The target is a BAR domain-containing protein from Strongyloidea, possibly a single domain of it: MQKYDSYHNSVSKLVDLLEAVNQPDPNVLATGRVECPPDEDPLDKMKKALEAFQESLSPEKVGPVAKICGILENAAKCKRDYQIKKRACIRHLRRFDTLEYKTLVENRENFNQYVFFLGSLWSTRFYLMSLERKNK

The starting design is a 65-residue minibinder: MPPSSETSFEGRRRENEEARRRMKEALEEVARVLAELAELFKDDPDAQRLIRSAQREVKEEQEAA

Here is the predicted structure of the unmutated complex.
């Protein structure tokens, strides 16, 4: 009984931790989303810093910096997609755990009632057997 | 016969693995090009500071992936 409640609490805490690891910024989590807006993710900020640096470069060095900016943009998009897909898996686990726990609690209640009923019968049986022994 | 939720879980798992692979590949590409950029700007201290900051962030992202 307490073991199953403890297990469920542990899984629930694990799910909470997994979501926090997936997106650690509490301001983003407060919006109900898992991904940063495109201009707020660290990879997007890095792209913008390099774009600003690019404006001070001679023309022959602009191409290499433009290349990394494009690759950073793609990496940020991949990160957002991965975060969304991870959250879908994490929330699927939470939904499964919640359903299993509800079913387990319902079955536990039915089982306890059955055990109580059997205990009543067993106590009556002992009483009857005790009477038989005294009546020689 | 498995329930619909189990079929959906397998689809999500497959999509998650693919997204992880794409993310890892993208970060490896960024790391490679940042190393090239560091060499191109080896005599520019301001550029080096920016590039080293970027390299550190990419390593953190790779560890998270």
């Amino acid at each position: 009984m307490q073991k199953y409640d403890s297990y469920h609490n542990s899984v629930s805490k694990l799910v909470d931790l997994l979501e926090a690891v997936n997106q650690p910024d509490p301001n983003v989590l407060a919006t109900g989303r898992v991904e940063c807006p495109p201009d707020e993710d660290p990879l997007d900020k890095m792209k913008k810093a390099l774009e600003a640096f690019q404006e001070s470069l001679s023309p022959e060095k602009v191409g290499p910096v433009a290349k990394i900016c494009g690759i950073l943009e793609n990496a940020a998009k991949c990160k957002r997609d991965y975060q969304i897909k991870k959250r879908a898996c994490i929330r699927h686990l939470r939904r499964f755990d919640t359903l299993e726990y509800k079913t387990l609690v319902e079955n536990r209640e039915n089982f306890n009632q059955y055990v109580f009923f059997l205990g009543s019968l067993w106590s009556t049986r002992f009483y009857l057997m005790s009477l038989e022994r005294k009546n020689k | 016969m498995p329930p619909s939720s189990e079929t959906s879980f397998e689809g999500r798992r497959r999509e998650n693995e693919e997204a992880r692979r794409r993310m890892k590949e993208a970060l490896e590409e960024v790391a490679r090009v940042l190393a090239e950029l560091a060499e191109l700007f080896k005599d520019d201290p301001d550029a080096q500071r920016l590039i080293r900051s970027a390299q550190r962030e990419v390593k953190e992202e790779q560890e998270a992936a």

The site runs along the target's helices. At one end lies a largely hydrophobic surface that includes M46, L50, F53, V65, I68, I71 and L72. At the other is a more polar stretch with K79, D81, Y82, K85 and H92. The binder's first helix spans both regions, while its second runs back past the target's F53, M46 and L43.

All structures and binding effects here are computed estimates that no experiment has tested. Each mutant is built on the best design so far, the incumbent, and its changes carry forward only if it takes over that role. Changes are always in the binder, and the partners a binder residue touches are always in the target.

What happens with F9I, N16A, V30E and A65I, where F9 touches the target's H92, N16 meets C89, V30 sits against I68, I71 and L72, and A65 grazes Y82? Predicted binding is weaker. I9 keeps H92, A16 moves to K85, E30 loses I68, and I65 has no lasting partner. Placing glutamate's charge among hydrophobic side chains is a likely cost, though the changes cannot be separated.

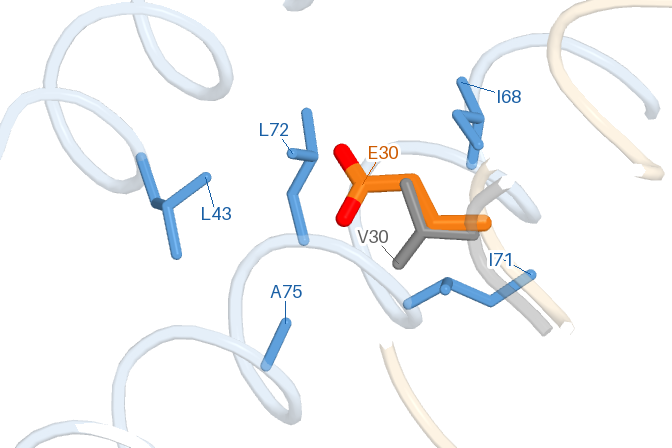
V30E is shown near target I68, I71 and L72, with the old side chain gray, the new one orange and target residues blue. Here and below, any dashes link polar atoms that lie close in one sampled model; the text goes by what most predictions agree on, which may be fewer bonds.

The binder's F41 nestles among F53, L57, K61 and V65, A47 also touches F53, R20 lies against Y82, and F9 meets H92. How do F9Y, R20Y, F41Y and A47L fare? The modelled interaction gets much weaker. The binder shifts, taking Y9 to Q113, Y114 and F117. L47 keeps F53, but Y41 leaves it and hydrogen-bonds to the backbone of E60. The hydrophobic patch may have trouble accommodating a hydroxyl or extra bulk.

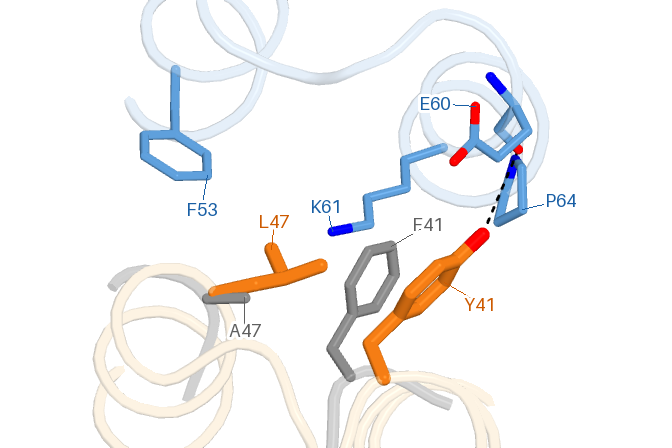
F41Y and A47L appear with target F53, E60, K61 and P64, the old binder laid onto the new pose.

What of R12Q, E15R, A19V and M23I? In the incumbent, R12 hydrogen-bonds to H92, E15 touches K85, A19 faces Y82, and M23 reaches C78, K79 and Y82. The set is predicted to impair binding severely. The mutant cannot be placed reliably, so explanations are tentative: R15 may repel the target's K85, and the branched valine and isoleucine may crowd its Y82.

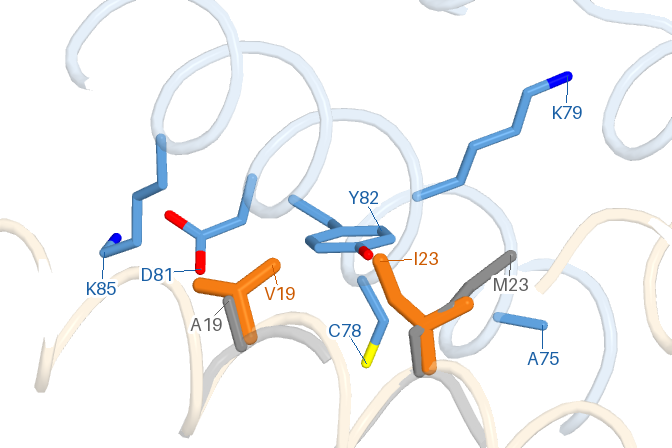
M23I and A19V are drawn near target C78, K79 and Y82, the mutant laid onto the earlier pose.

Suppose R20D and A47Q replace the residues touching the target's Y82 and F53, respectively: what follows? Predicted binding is far weaker, and no dependable arrangement emerges. Aspartate may be too short to lie along the tyrosine ring, or glutamine too large for alanine's place.

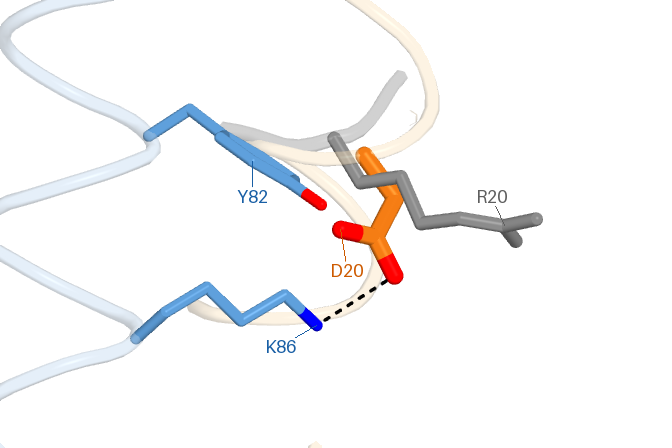
R20D is shown with target Y82 and K86.

On the binder's second helix, A54 touches M46 while V58 has no regular partner. What do A54L and V58N do? They are predicted to boost binding, and this mutant becomes the incumbent. L54 reaches both M46 and the target's L50, which the binder's own L50 stops touching, while N58 only brushes L43 and M46. Leucine probably fills hydrophobic space that alanine leaves open, although neither change is tested alone.

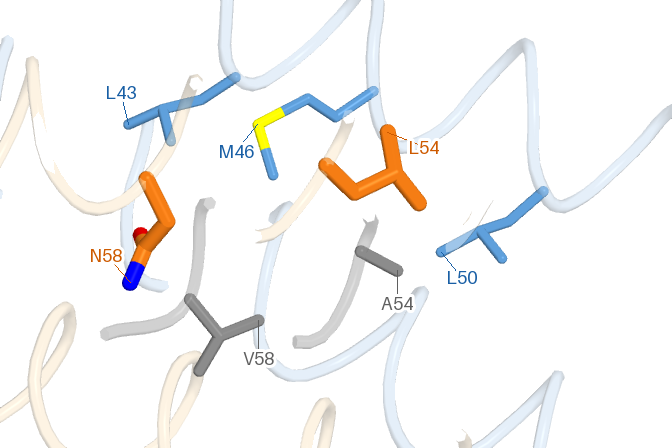
A54L and V58N appear beside target L43, M46 and L50.

What comes of E57D and E61D, when E57 touches P42 and M46, and E61 touches L43 and forms a salt bridge with K79? The pair is predicted to destabilize the complex greatly, leaving the binder's position uncertain. Aspartate keeps the charge but is one carbon shorter, so reach may matter, as may its poorer fit in a helix.

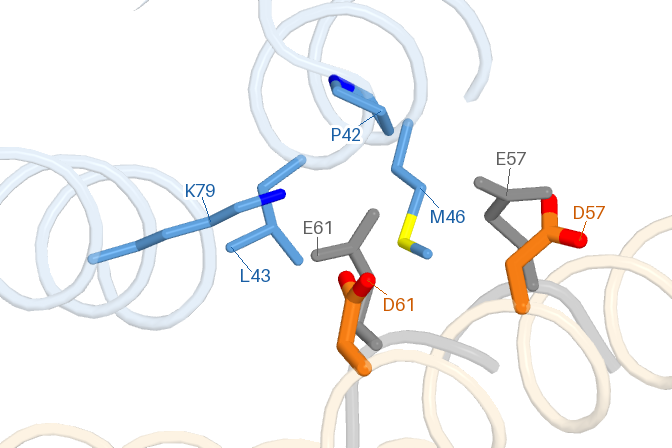
E61D and E57D are shown with target P42, L43, M46 and K79.

The binder's F9 rests on H92, A19 on Y82, L27 on L43, and L37 on P64 and V65. How does it respond to F9M, A19Y, L27Q and L37M? The modelled interaction becomes far weaker. In a shifted pose, M9 and Q27 lack steady partners, M37 keeps only V65, and the salt bridge from R22 to the target's D81 breaks. Y19 spreads across C78, K79 and Y82, and its bulk may displace the helix.

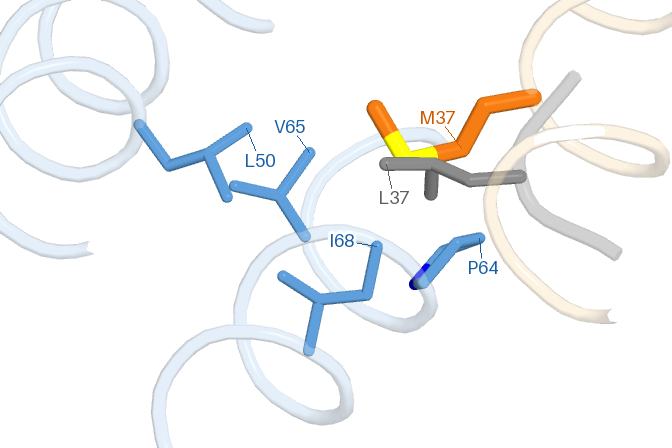
L37M is drawn with target L50, P64, V65 and I68.

How about F9V, E29W, F41H and A47D, where F9 meets H92, E29 meets I71, and F41 and A47 share F53? Predicted binding is much weaker, with no trustworthy structure to inspect. A plausible cause is the arrival of polar histidine and charged aspartate at the hydrophobic patch.

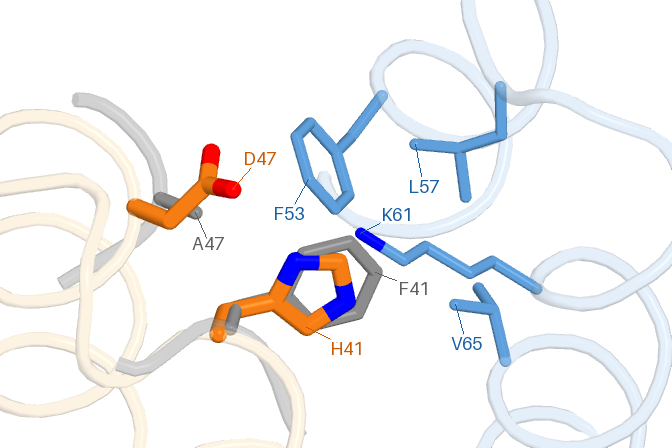
F41H and A47D appear near target F53, L57, K61 and V65, the mutant laid onto the earlier pose.

What is the effect of R20E and E61Q, given R20's contact with Y82 and E61's salt bridge to K79? Predicted binding is about the same, so the incumbent stays. E20 still lies against Y82, and Q61 hydrogen-bonds to K79 while touching P42 and L43. Set beside the aspartate mutants, this suggests that length matters more than the original charge at both positions.

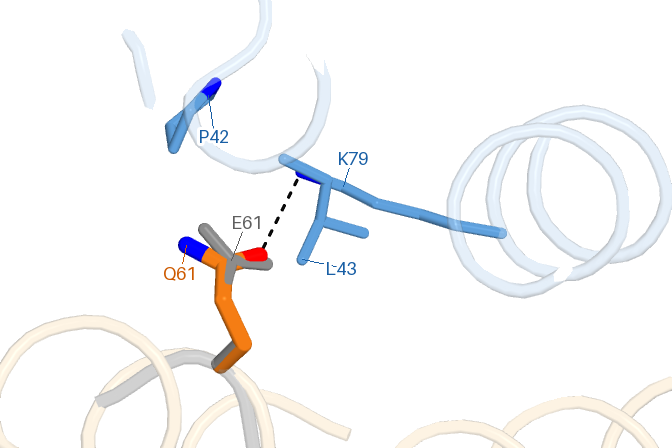
E61Q is shown with target P42, L43 and K79.

In the binder, R13 has no steady partner, A26 touches A75, V33 meets K67, I68 and I71, and L50 touches F53. Where do R13S, A26V, V33I and L50E lead? They are predicted to diminish binding. The binder adopts a different pose, with V26 and I33 against the target's F96 and E50 against its L17. Added bulk on the first helix, or a charge facing the target's F53, may disfavor the original fit.

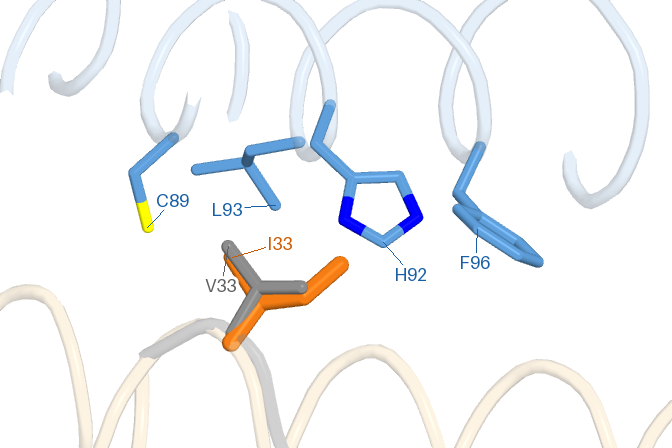
V33I appears with target C89, H92, L93 and F96, the old binder laid onto the new pose.

What about N16M, R20Q, M23H and E63A? Beforehand, N16 touches C89, R20 touches Y82, M23 meets C78, K79 and Y82, and E63 has no consistent contact. The modelled interaction gets stronger, and all four changes pass into the new incumbent. M16 spans Y82, K85, K86 and C89, Q20 adds a hydrogen bond to Y82, H23 keeps the old partners, and A63 stays free. Methionine's flexible, nonpolar reach and glutamine's hydrogen bond are plausible contributors, though their shares are unknown.

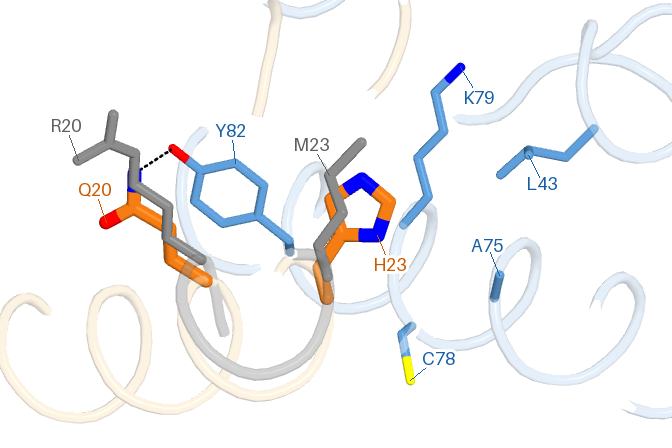
M23H and R20Q are drawn near target C78, K79 and Y82.

Now F9 touches C89 and H92, R13 skims C89, A19 meets D81 and Y82, and Q20 hydrogen-bonds to Y82. What do F9Y, R13I, A19I and Q20H bring? Predicted binding is weaker. H20 preserves the hydrogen bond, but Y9 moves to N110 and Y114, and I13 to F117. I19 adds K85 while R22 loses its salt bridge to D81, so the new contacts may come at the expense of more useful ones.

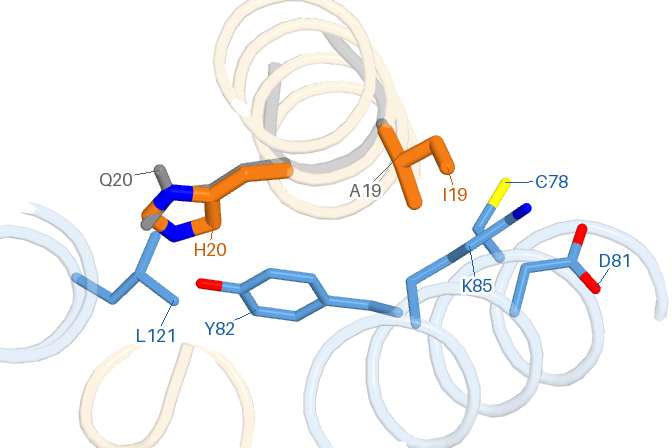
A19I and Q20H appear with target D81, Y82 and K85, the old binder laid onto the new pose.

How do R12N, E15L, H23R and E61A play out, where R12 hydrogen-bonds to H92, E15 touches K85, and H23 and E61 both meet K79? They are predicted to impair binding heavily, and the model settles on no clear placement. Putting arginine near the target's K79 while removing that lysine's acidic partner may leave positive charges repelling each other.

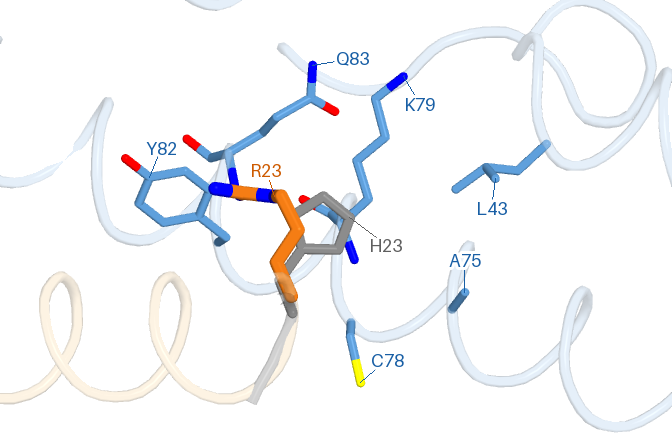
H23R is shown near target C78, K79 and Y82, the mutant laid onto the earlier pose.

The binder's S8 grazes H92, F9 touches C89 and H92, F41 occupies the F53 patch, and E61 pairs with K79. What results from S8L, F9Q, F41D and E61K? The complex is predicted to be far less stable, and its geometry is unresolved. Likely liabilities include losing both aromatic rings, placing aspartate on a hydrophobic surface, and setting lysine against lysine.

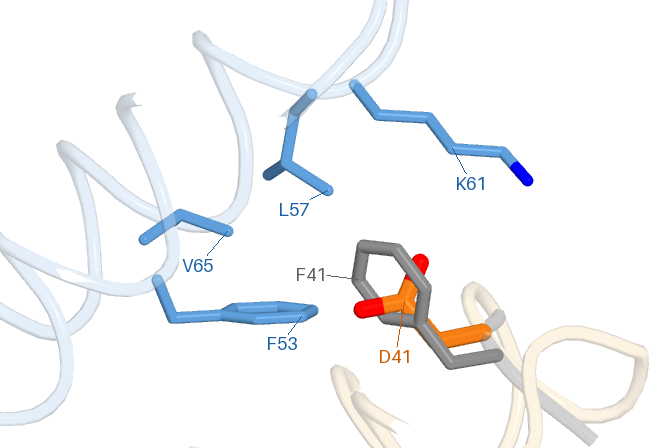
F41D appears with target F53, L57, K61 and V65, the mutant laid onto the earlier pose.

What if E15Q and E29S replace the glutamates touching the target's K85 and I71? The modelled interaction is essentially unchanged, and the incumbent is kept. Q15 still meets K85, while S29 hardly reaches I71. Neither negative charge appears essential.

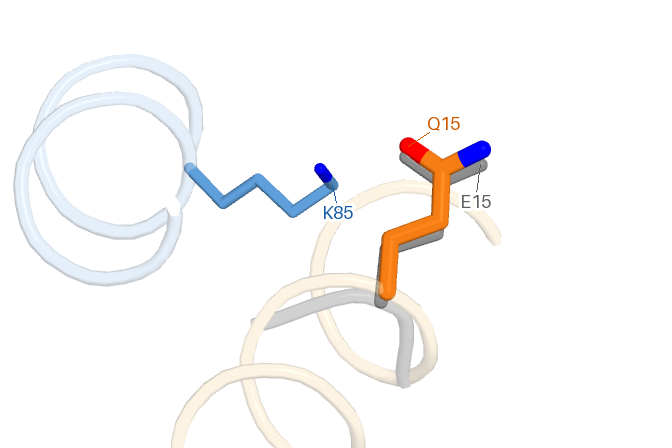
E15Q is drawn beside target K85.

With Q20 hydrogen-bonded to Y82 and A47 against F53, how do Q20I and A47F turn out? Predicted binding is much weaker. I20 trades Y82 for L128, and although F47 keeps F53, M16 loses Y82 and L54 loses the target's L50. Isoleucine's side chain cannot hydrogen-bond, and phenylalanine may wedge the second helix away; either could explain the result.

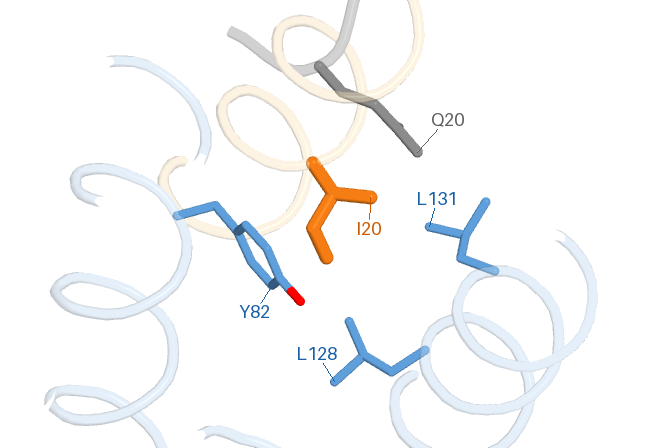
Q20I is shown with target Y82, L128 and L131.

What follows from F9A, R12H, R22A and L34K, when F9 and R12 meet H92, R22 pairs with D81, and L34 touches I68? These changes are predicted to diminish binding sharply. The binder shifts, A9, H12 and K34 have no stable partners, and A22 merely brushes C78. Giving up packing, a hydrogen bond and a salt bridge together probably loosens much of the first helix.

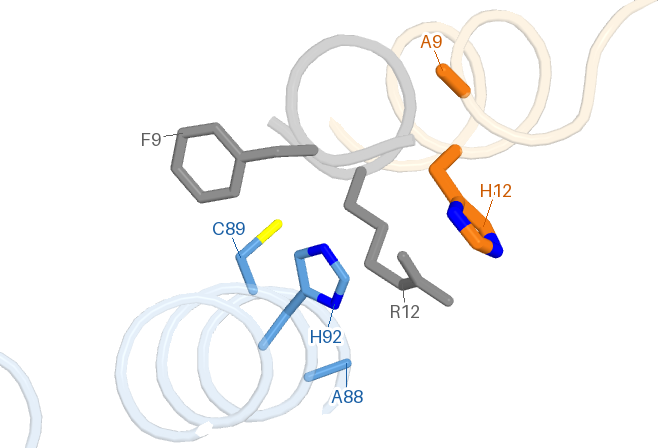
R12H and F9A appear near target A88, C89 and H92.

The binder's M16 spans Y82, K85, K86 and C89, A19 meets D81 and Y82, and R22 and E36 form salt bridges with D81 and K67, respectively. What happens with M16F, A19V, R22V and E36I? The modelled interaction gets far weaker. V19 adds K85, but F16 misses C89, both salt bridges vanish, and F9 loses C89 and H92. The added hydrophobic side chains seem a poor substitute for paired charges.

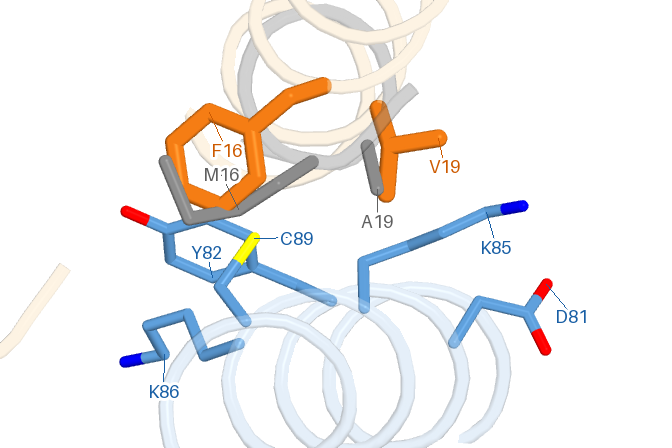
M16F and A19V are drawn with target D81, Y82, K85, K86 and C89.

The best design overall carries N16M, R20Q, M23H, A54L, V58N and E63A, and is predicted to bind more strongly than the start, with a confidently modelled interface: MPPSSETSFEGRRREMEEAQRRHKEALEEVARVLAELAELFKDDPDAQRLIRSLQRENKEEQAAA

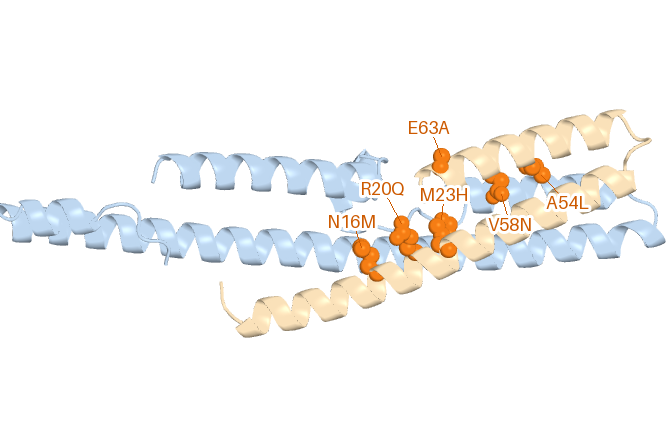
The whole final complex is shown with the target pale blue, the binder pale orange and the side chains that differ from the start as orange spheres.

Against the target's hydrophobic surface, the predictions favor nonpolar binder residues: V30, V33, L34 and L37 along the stretch from P64 to L72, F41 and L50 at F53, and leucine at position 54 reaching M46 and the target's L50. Around the target's Y82, they favor a flexible methionine at 16, a hydrogen-bonding glutamine at 20, and histidine or methionine at 23. The binder's F9 and R12 cover H92, its R22 and E36 supply salt bridges, and position 61 suits glutamate or glutamine, both long enough to reach K79.

Because changes always come in groups, lessons about single positions remain inferences. With that caution, the predictions favor keeping alanine at binder positions 19 and 47, since every mutant that enlarges either fares worse. They also argue against charges at 30, 34 and 50, polar replacements for F41, aspartate at 20, 57 or 61, and positive side chains facing the target's K79.